Interviewer: What surface does this binder cover?

Designer: A mostly helical face of a Sel1 repeat family protein from Marinobacter psychrophilus, with asparagines and tyrosines set among hydrophobic patches and charged side chains. All the structures and effects we discuss are computed, and none has been confirmed by experiment.

Interviewer: The target's sequence is: MFCVALSIGATQIAGAADFDKGLAALHSGDYATAFQEFRSLAEQGHTSAQYNLGNRYANGQGVPQDYAEAVTWYRKAAEQGDANAQLNLGYMYAKGQGVPQDYVQAHMWFNLSASQDGKDAAYNRDIAAERMTNQQISESQALARKWVAKNR

The starting design, an 84-residue minibinder, is: MSYDKEVEKLEKKAKKAKTAEEYEEAAKQVVKFVPKVNPEKYSTAKNQYDFYVDLGSPAKELKELAKHLVEMLKDLNEELKAAQ

How do they meet?

Designer: Mainly through the binder's third helix, which runs from the target's Leu23 and Leu26, past Asn55 and Tyr91, to Arg131. The fourth helix lies near the target's Asp120. Each mutant is compared with the template, meaning the best design so far.

Interviewer: What does changing the binder's Phe51 to Trp do?

Designer: This mutant is expected to be a much stronger binder, and it becomes the template. Phe51 rests against the target's Tyr91, Ala94, Asn124 and Ile127. Tryptophan keeps those and also reaches Lys95, Tyr103, Phe110 and Ala128, so its larger ring appears to fill the pocket better. The binder's Tyr52 also gains a hydrogen bond to the target's Asn124, though His68 loses one to Asp120.

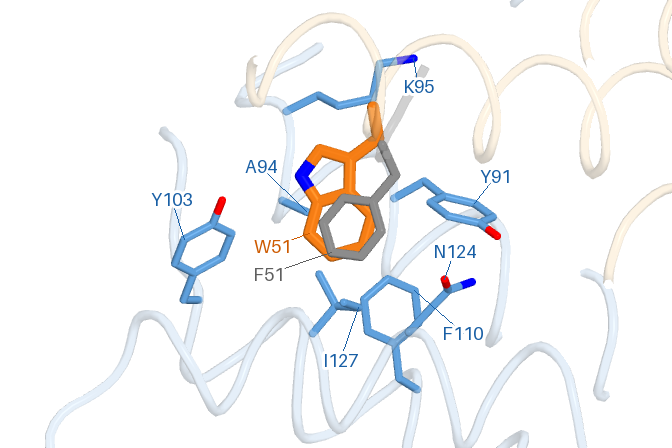
Phe51 to Trp, with the old side chain gray, the new one orange and target residues, including Tyr91, Tyr103 and Phe110, blue. Throughout, dashed lines are the polar contacts of just the one model drawn; the text goes by what most predictions agree on, which may be fewer bonds.

Interviewer: What about Asp50 to Ile, Trp51 to Phe, Asp54 to Thr and Glu61 to Asp together?

Designer: Predicted binding is far weaker, so the template stays. The mutant has no reliable placement on the target, which leaves no new contacts to compare. Shrinking the tryptophan is a plausible cause, but the other changes may contribute.

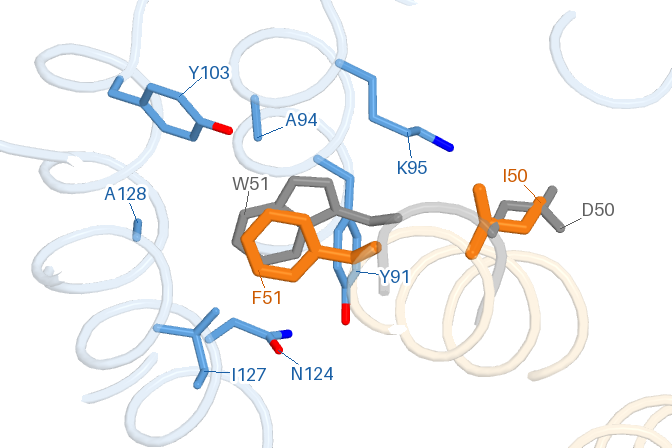
Trp51 to Phe and Asp50 to Ile, near the target's Tyr91, Lys95 and Tyr103.

Interviewer: And Lys41 to Tyr, Asn47 to Gly, Glu61 to Thr and His68 to Arg?

Designer: We expect a stronger binder, and all these changes carry forward. Arg68 forms a salt bridge with the target's Asp120 while keeping histidine's contact with Tyr123. Thr61 removes a negative charge near the target's Glu130, at the cost of a salt bridge to Arg131. Tyr41 keeps the hydrogen bond to the target's Asn84, while Gly47 largely lets go of Tyr91 and Lys95. Better charge matching may explain the gain, but no single change can be credited.

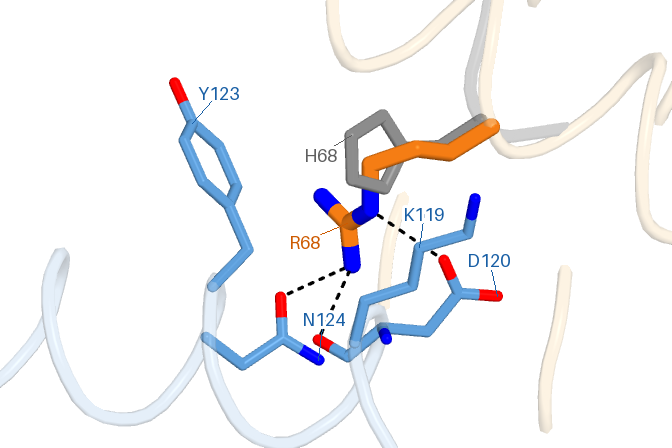
His68 to Arg, beside the target's Asp120 and Tyr123.

Interviewer: How about Tyr41 to Asp, Thr44 to Ala, Trp51 to Phe and Leu55 to Val?

Designer: That is expected to be a much weaker binder. Asp41 loses the hydrogen bond to the target's Asn84, and Ala44 lacks the hydroxyl that bonded to Tyr51 and Asn88. Phe51 no longer reaches the target's Lys95 or Tyr103, although Val55 still touches Arg131. The binder's Glu40 loses its hydrogen bonds too, so the damage seems widely spread.

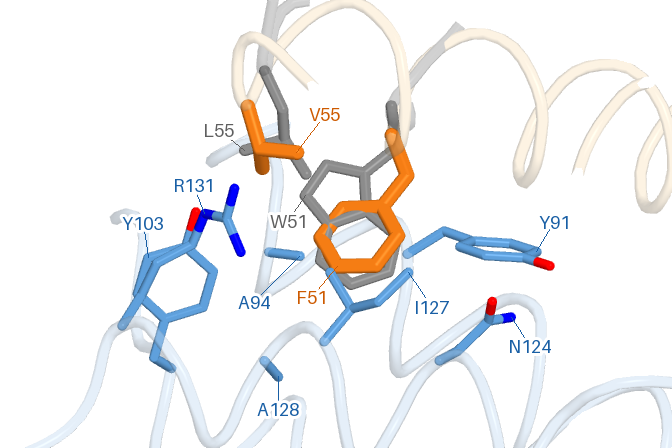
Trp51 to Phe and Leu55 to Val, with the target's Tyr91, Tyr103 and Arg131.

Interviewer: Suppose we make Glu40 to Phe, Tyr52 to Phe and Leu55 to Val.

Designer: The prediction is a far weaker binder. Phe40 gives up glutamate's hydrogen bond to the target's Asn52 and its contact with Leu23. Phe52, with no hydroxyl, loses the bond to the target's Asn124 and leaves Ile127. Val55 stays against Arg131. The target's asparagines probably favor polar partners here, though the effects can't be separated.

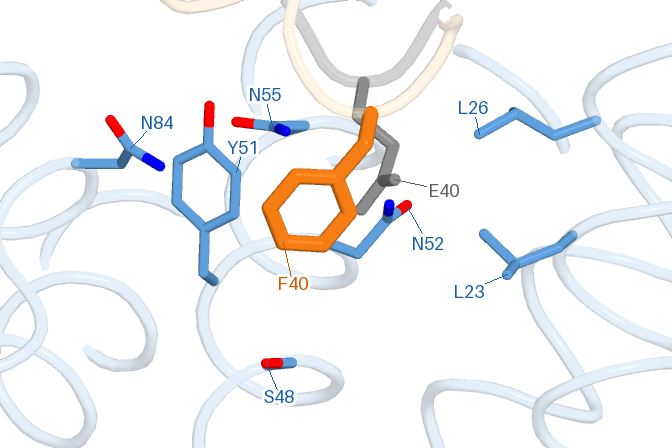
Glu40 to Phe, near the target's Leu23, Tyr51 and Asn52.

Interviewer: What happens with just Thr44 to Ser?

Designer: Expected binding is about the same, and the template keeps threonine. Thr44 hydrogen-bonds to the target's Tyr51 and Asn88 and leans on Leu87, whereas serine only grazes that area. The contacts don't explain why this costs so little.

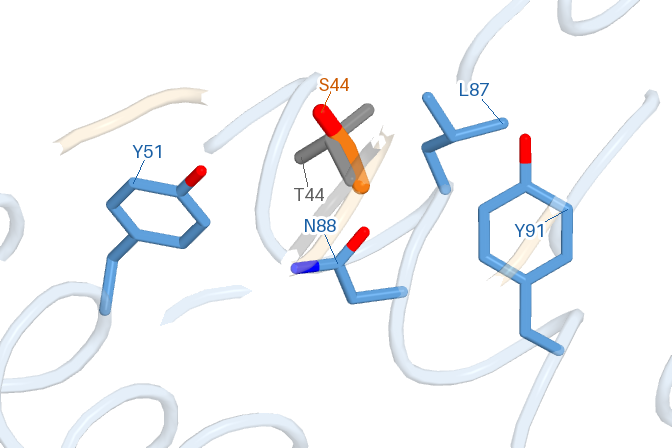
Thr44 to Ser, among the target's Tyr51, Leu87 and Asn88.

Interviewer: And Trp51 to Phe by itself?

Designer: This is expected to be a weaker binder. Phenylalanine keeps much of the pocket but loses contact with the target's Lys95 and the hydrogen bond to Tyr103. Tryptophan has a ring NH that phenylalanine lacks, so both size and hydrogen bonding may count.

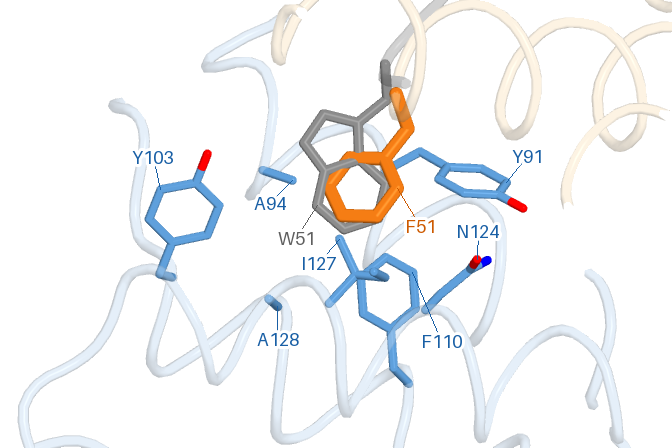
Trp51 to Phe, with the target's Tyr91, Tyr103 and Phe110.

Interviewer: What of Thr44 to Ser, Thr61 to Leu and Arg68 to Phe?

Designer: Predicted strength is essentially unchanged, so the template stands. Ser44 bonds to the target's Asn88, and Leu61 settles against Tyr123 and Ile127, which threonine hardly reaches. Phe68 still touches the target's Asp120 and Tyr123 but cannot make the salt bridge. Added hydrophobic contact may offset that loss, or neither may matter much.

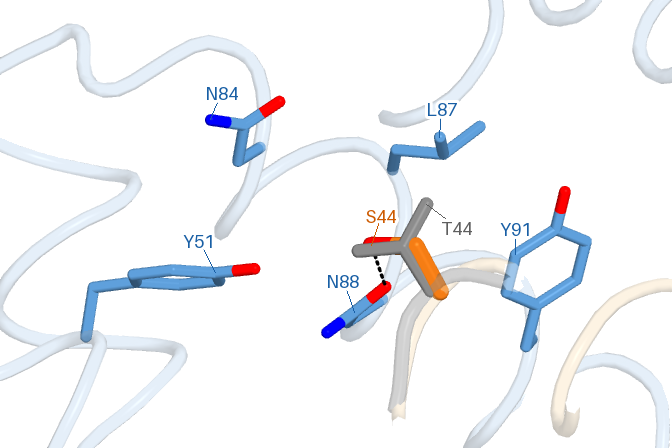
Thr44 to Ser, near the target's Leu87, Asn88 and Tyr91.

Interviewer: Now take Thr44 to Ser, Gln48 to Phe and Asp50 to Glu.

Designer: The mutant is expected to be a stronger binder and becomes the template. Phe48 trades glutamine's hydrogen bond to the target's Asn124 for ring packing against Tyr91 and Asn124. Glu50, a carbon longer than aspartate, forms a salt bridge with the target's Lys95, which Asp50 only brushes. Ser44 keeps the bond to Asn88, and the binder's Lys46 gains one to Asn59. Since serine alone is neutral, the gain probably comes from Phe48, Glu50 or both.

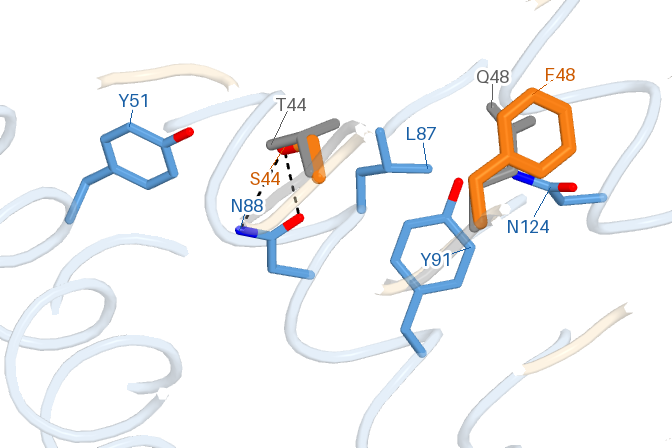
Thr44 to Ser and Gln48 to Phe, with the target's Asn88, Tyr91 and Asn124.

Interviewer: How do Trp51 to Phe, Tyr52 to Phe and Glu64 to Lys fare?

Designer: They give a much weaker binder in the prediction. Phe51 loses the target's Lys95, Tyr103, Phe110 and Ala128, and Phe52 loses the hydrogen bond to Asn124. Lys64 touches the target's Tyr123 as glutamate does. Trimming neighboring aromatic side chains likely loosens the center of the interface.

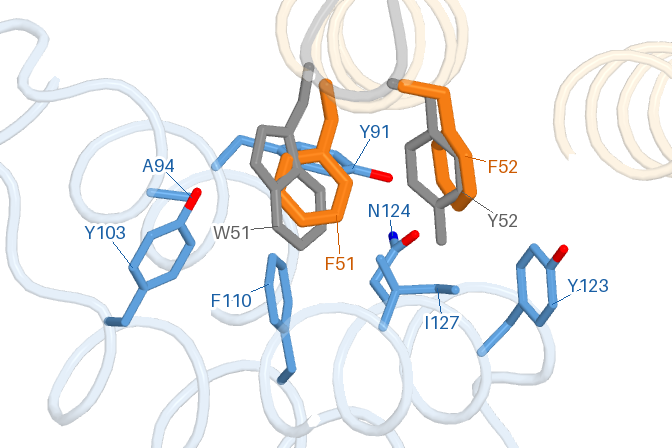
Trp51 to Phe and Tyr52 to Phe, with the target's Tyr103, Tyr123 and Asn124.

Interviewer: What about Glu50 to Trp alone?

Designer: Expect a far weaker binder. The salt bridge to the target's Lys95 disappears, and the new ring makes little contact in return. Next door, the binder's Trp51 loses its hold on Tyr103. Earlier templates manage with Asp50 and no bridge, so the bulky ring may do harm beyond removing the charge.

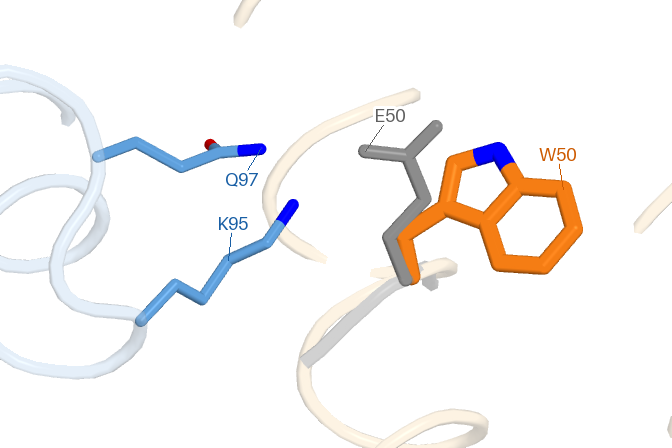
Glu50 to Trp, beside the target's Lys95 and Gln97.

Interviewer: And Trp51 to Phe alone, on this template?

Designer: Here it is expected to be a much weaker binder. Again the smaller ring gives up the target's Lys95 and Tyr103, including the hydrogen bond. The added Phe48 and Glu50 apparently cannot make up for it.

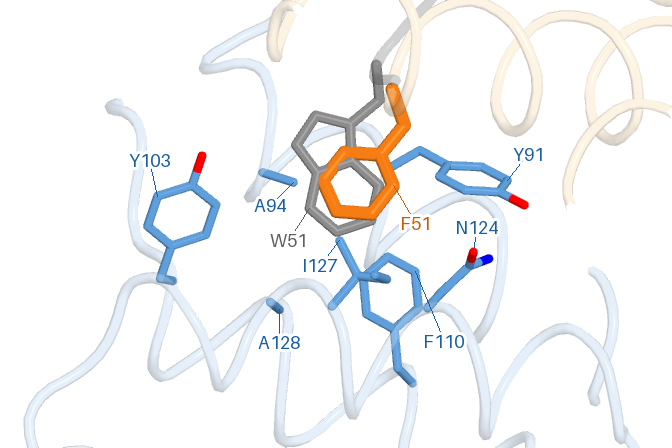
Trp51 to Phe, among the target's Tyr91, Tyr103 and Ile127.

Interviewer: What if Tyr41 to Gly, Trp51 to Phe and Glu71 to Lys come together?

Designer: Modelled binding is far weaker. The binder's Tyr41 and Glu71 only skim the target, and their replacements make no lasting contact. Phe51 again loses the target's Lys95 and Tyr103, and Glu40 loses bonds to Asn52 and Asn55. Glycine may unsettle the helix, but removing the tryptophan could be enough by itself.

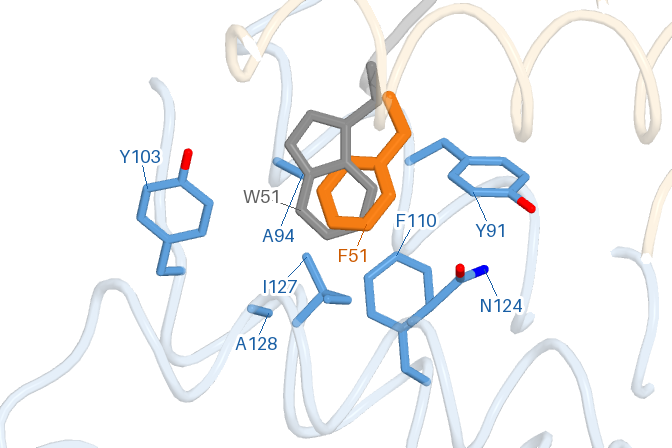
Trp51 to Phe, near the target's Ala94, Tyr103 and Phe110.

Interviewer: How about Asn38 to Ala, Tyr41 to Phe, Leu55 to Phe and Glu64 to Lys?

Designer: A much weaker binder is expected. Positions 38 and 41 remain marginal. Phe55 extends beyond the target's Arg131 to Ile127 and Glu130, but Lys64 leaves Tyr123. Elsewhere, the binder's Glu40 loses its bond to Asn52, Phe48 leaves Tyr91 and Trp51 leaves Lys95. The bigger ring may shift the helix, though nothing isolates it.

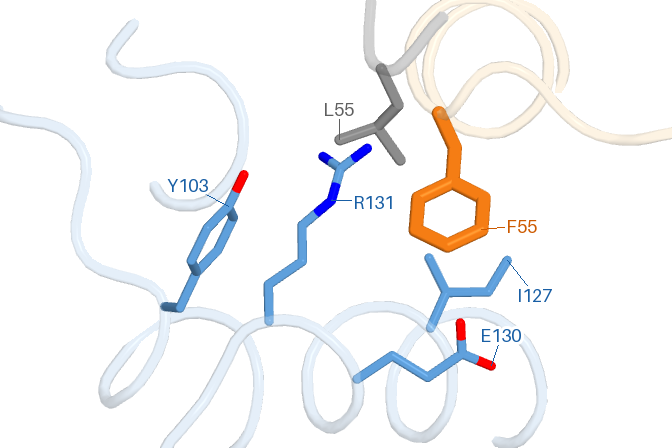
Leu55 to Phe, with the target's Ile127, Glu130 and Arg131.

Interviewer: What does Glu40 to Lys do alone?

Designer: It is expected to make a weaker binder. The backbone still bonds to the target's Tyr51 and Asn55, but the side chain loses Leu23 and the hydrogen bond to Asn52. That suggests glutamate itself matters, with its carboxylate accepting a bond that lysine's amine cannot.

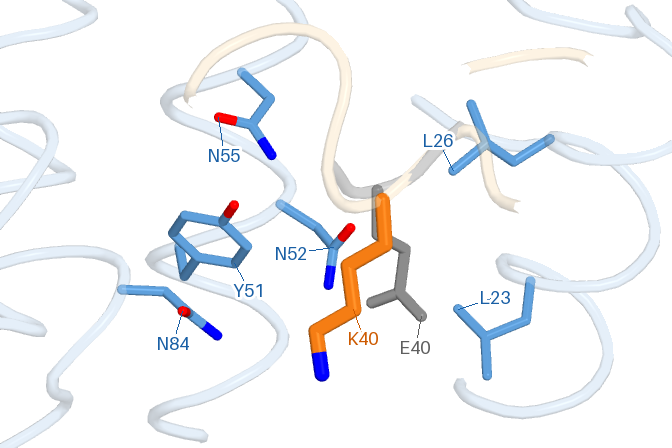
Glu40 to Lys, near the target's Leu23, Asn52 and Asn55.

Interviewer: And Pro39 to Ala, Thr61 to Glu and Arg68 to Lys?

Designer: Predicted binding is weaker. Ala39 keeps proline's contact with the target's Leu26 but loses His27. Glu61 regains the salt bridge to the target's Arg131, along with the like charge near Glu130. Lys68 preserves arginine's contacts, including the bridge to Asp120, so the other changes seem likelier causes.

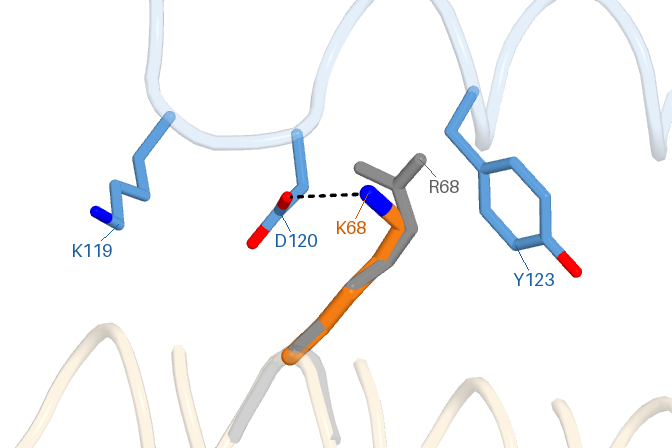
Arg68 to Lys, beside the target's Asp120 and Tyr123.

Interviewer: What about Pro39 to Asn, Ser43 to Ile, Lys46 to Gln and Glu50 to Tyr?

Designer: This is expected to be a far weaker binder, with no dependable arrangement on the target. In the template, Pro39 rests on the target's Leu26 and His27, Ser43 bonds to Asn55 and Asn59, Lys46 bonds to Asn59, and Glu50 pairs with Lys95. Disturbing them together may remove too much support.

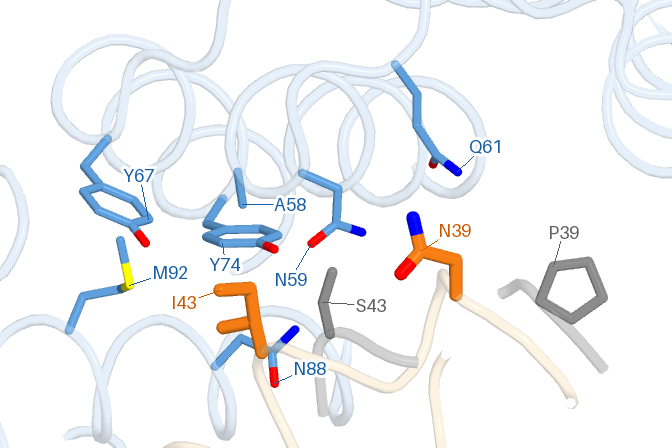
Ser43 to Ile and Pro39 to Asn, with target residues including Asn59, Tyr74 and Asn88.

Interviewer: Which design comes out best?

Designer: The template carrying Tyr41, Ser44, Gly47, Phe48, Glu50, Trp51, Thr61 and Arg68. It is expected to be a much stronger binder than the starting design, and its interface is predicted with confidence.

Its sequence is: MSYDKEVEKLEKKAKKAKTAEEYEEAAKQVVKFVPKVNPEYYSSAKGFYEWYVDLGSPAKTLKELAKRLVEMLKDLNEELKAAQ

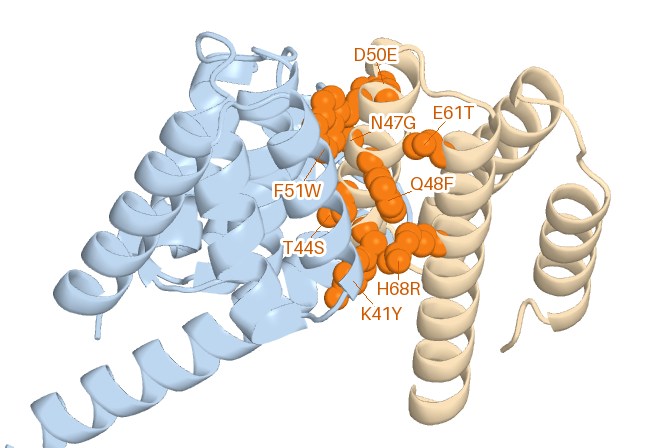
The whole final complex, with the target pale blue, the binder pale orange and side chains that differ from the start as orange spheres.

Interviewer: So what does this target want from a binder?

Designer: Above all, the predictions favor tryptophan at binder position 51, filling the pocket around the target's Tyr91, Phe110 and Ile127 and bonding to Tyr103. Single changes also support glutamate at 50, facing the target's Lys95, and at 40, facing Asn52. Either serine or threonine serves at 44.

Evidence from combined changes is less certain. It favors Pro39 against the target's Leu26 and His27, a small polar Ser43 by Asn55 and Asn59, Phe48 against Tyr91, Tyr52 bonding to Asn124, and Leu55 against Arg131. On the fourth helix it leans toward an uncharged residue at 61 and arginine at 68 near the target's Asp120, though that salt bridge does not look essential.

The predictions argue against shrinking Trp51 to phenylalanine, putting a bulky ring at 50, reversing the charge at 40, and stripping away the polar groups that meet the target's asparagines at 40, 43 and 52.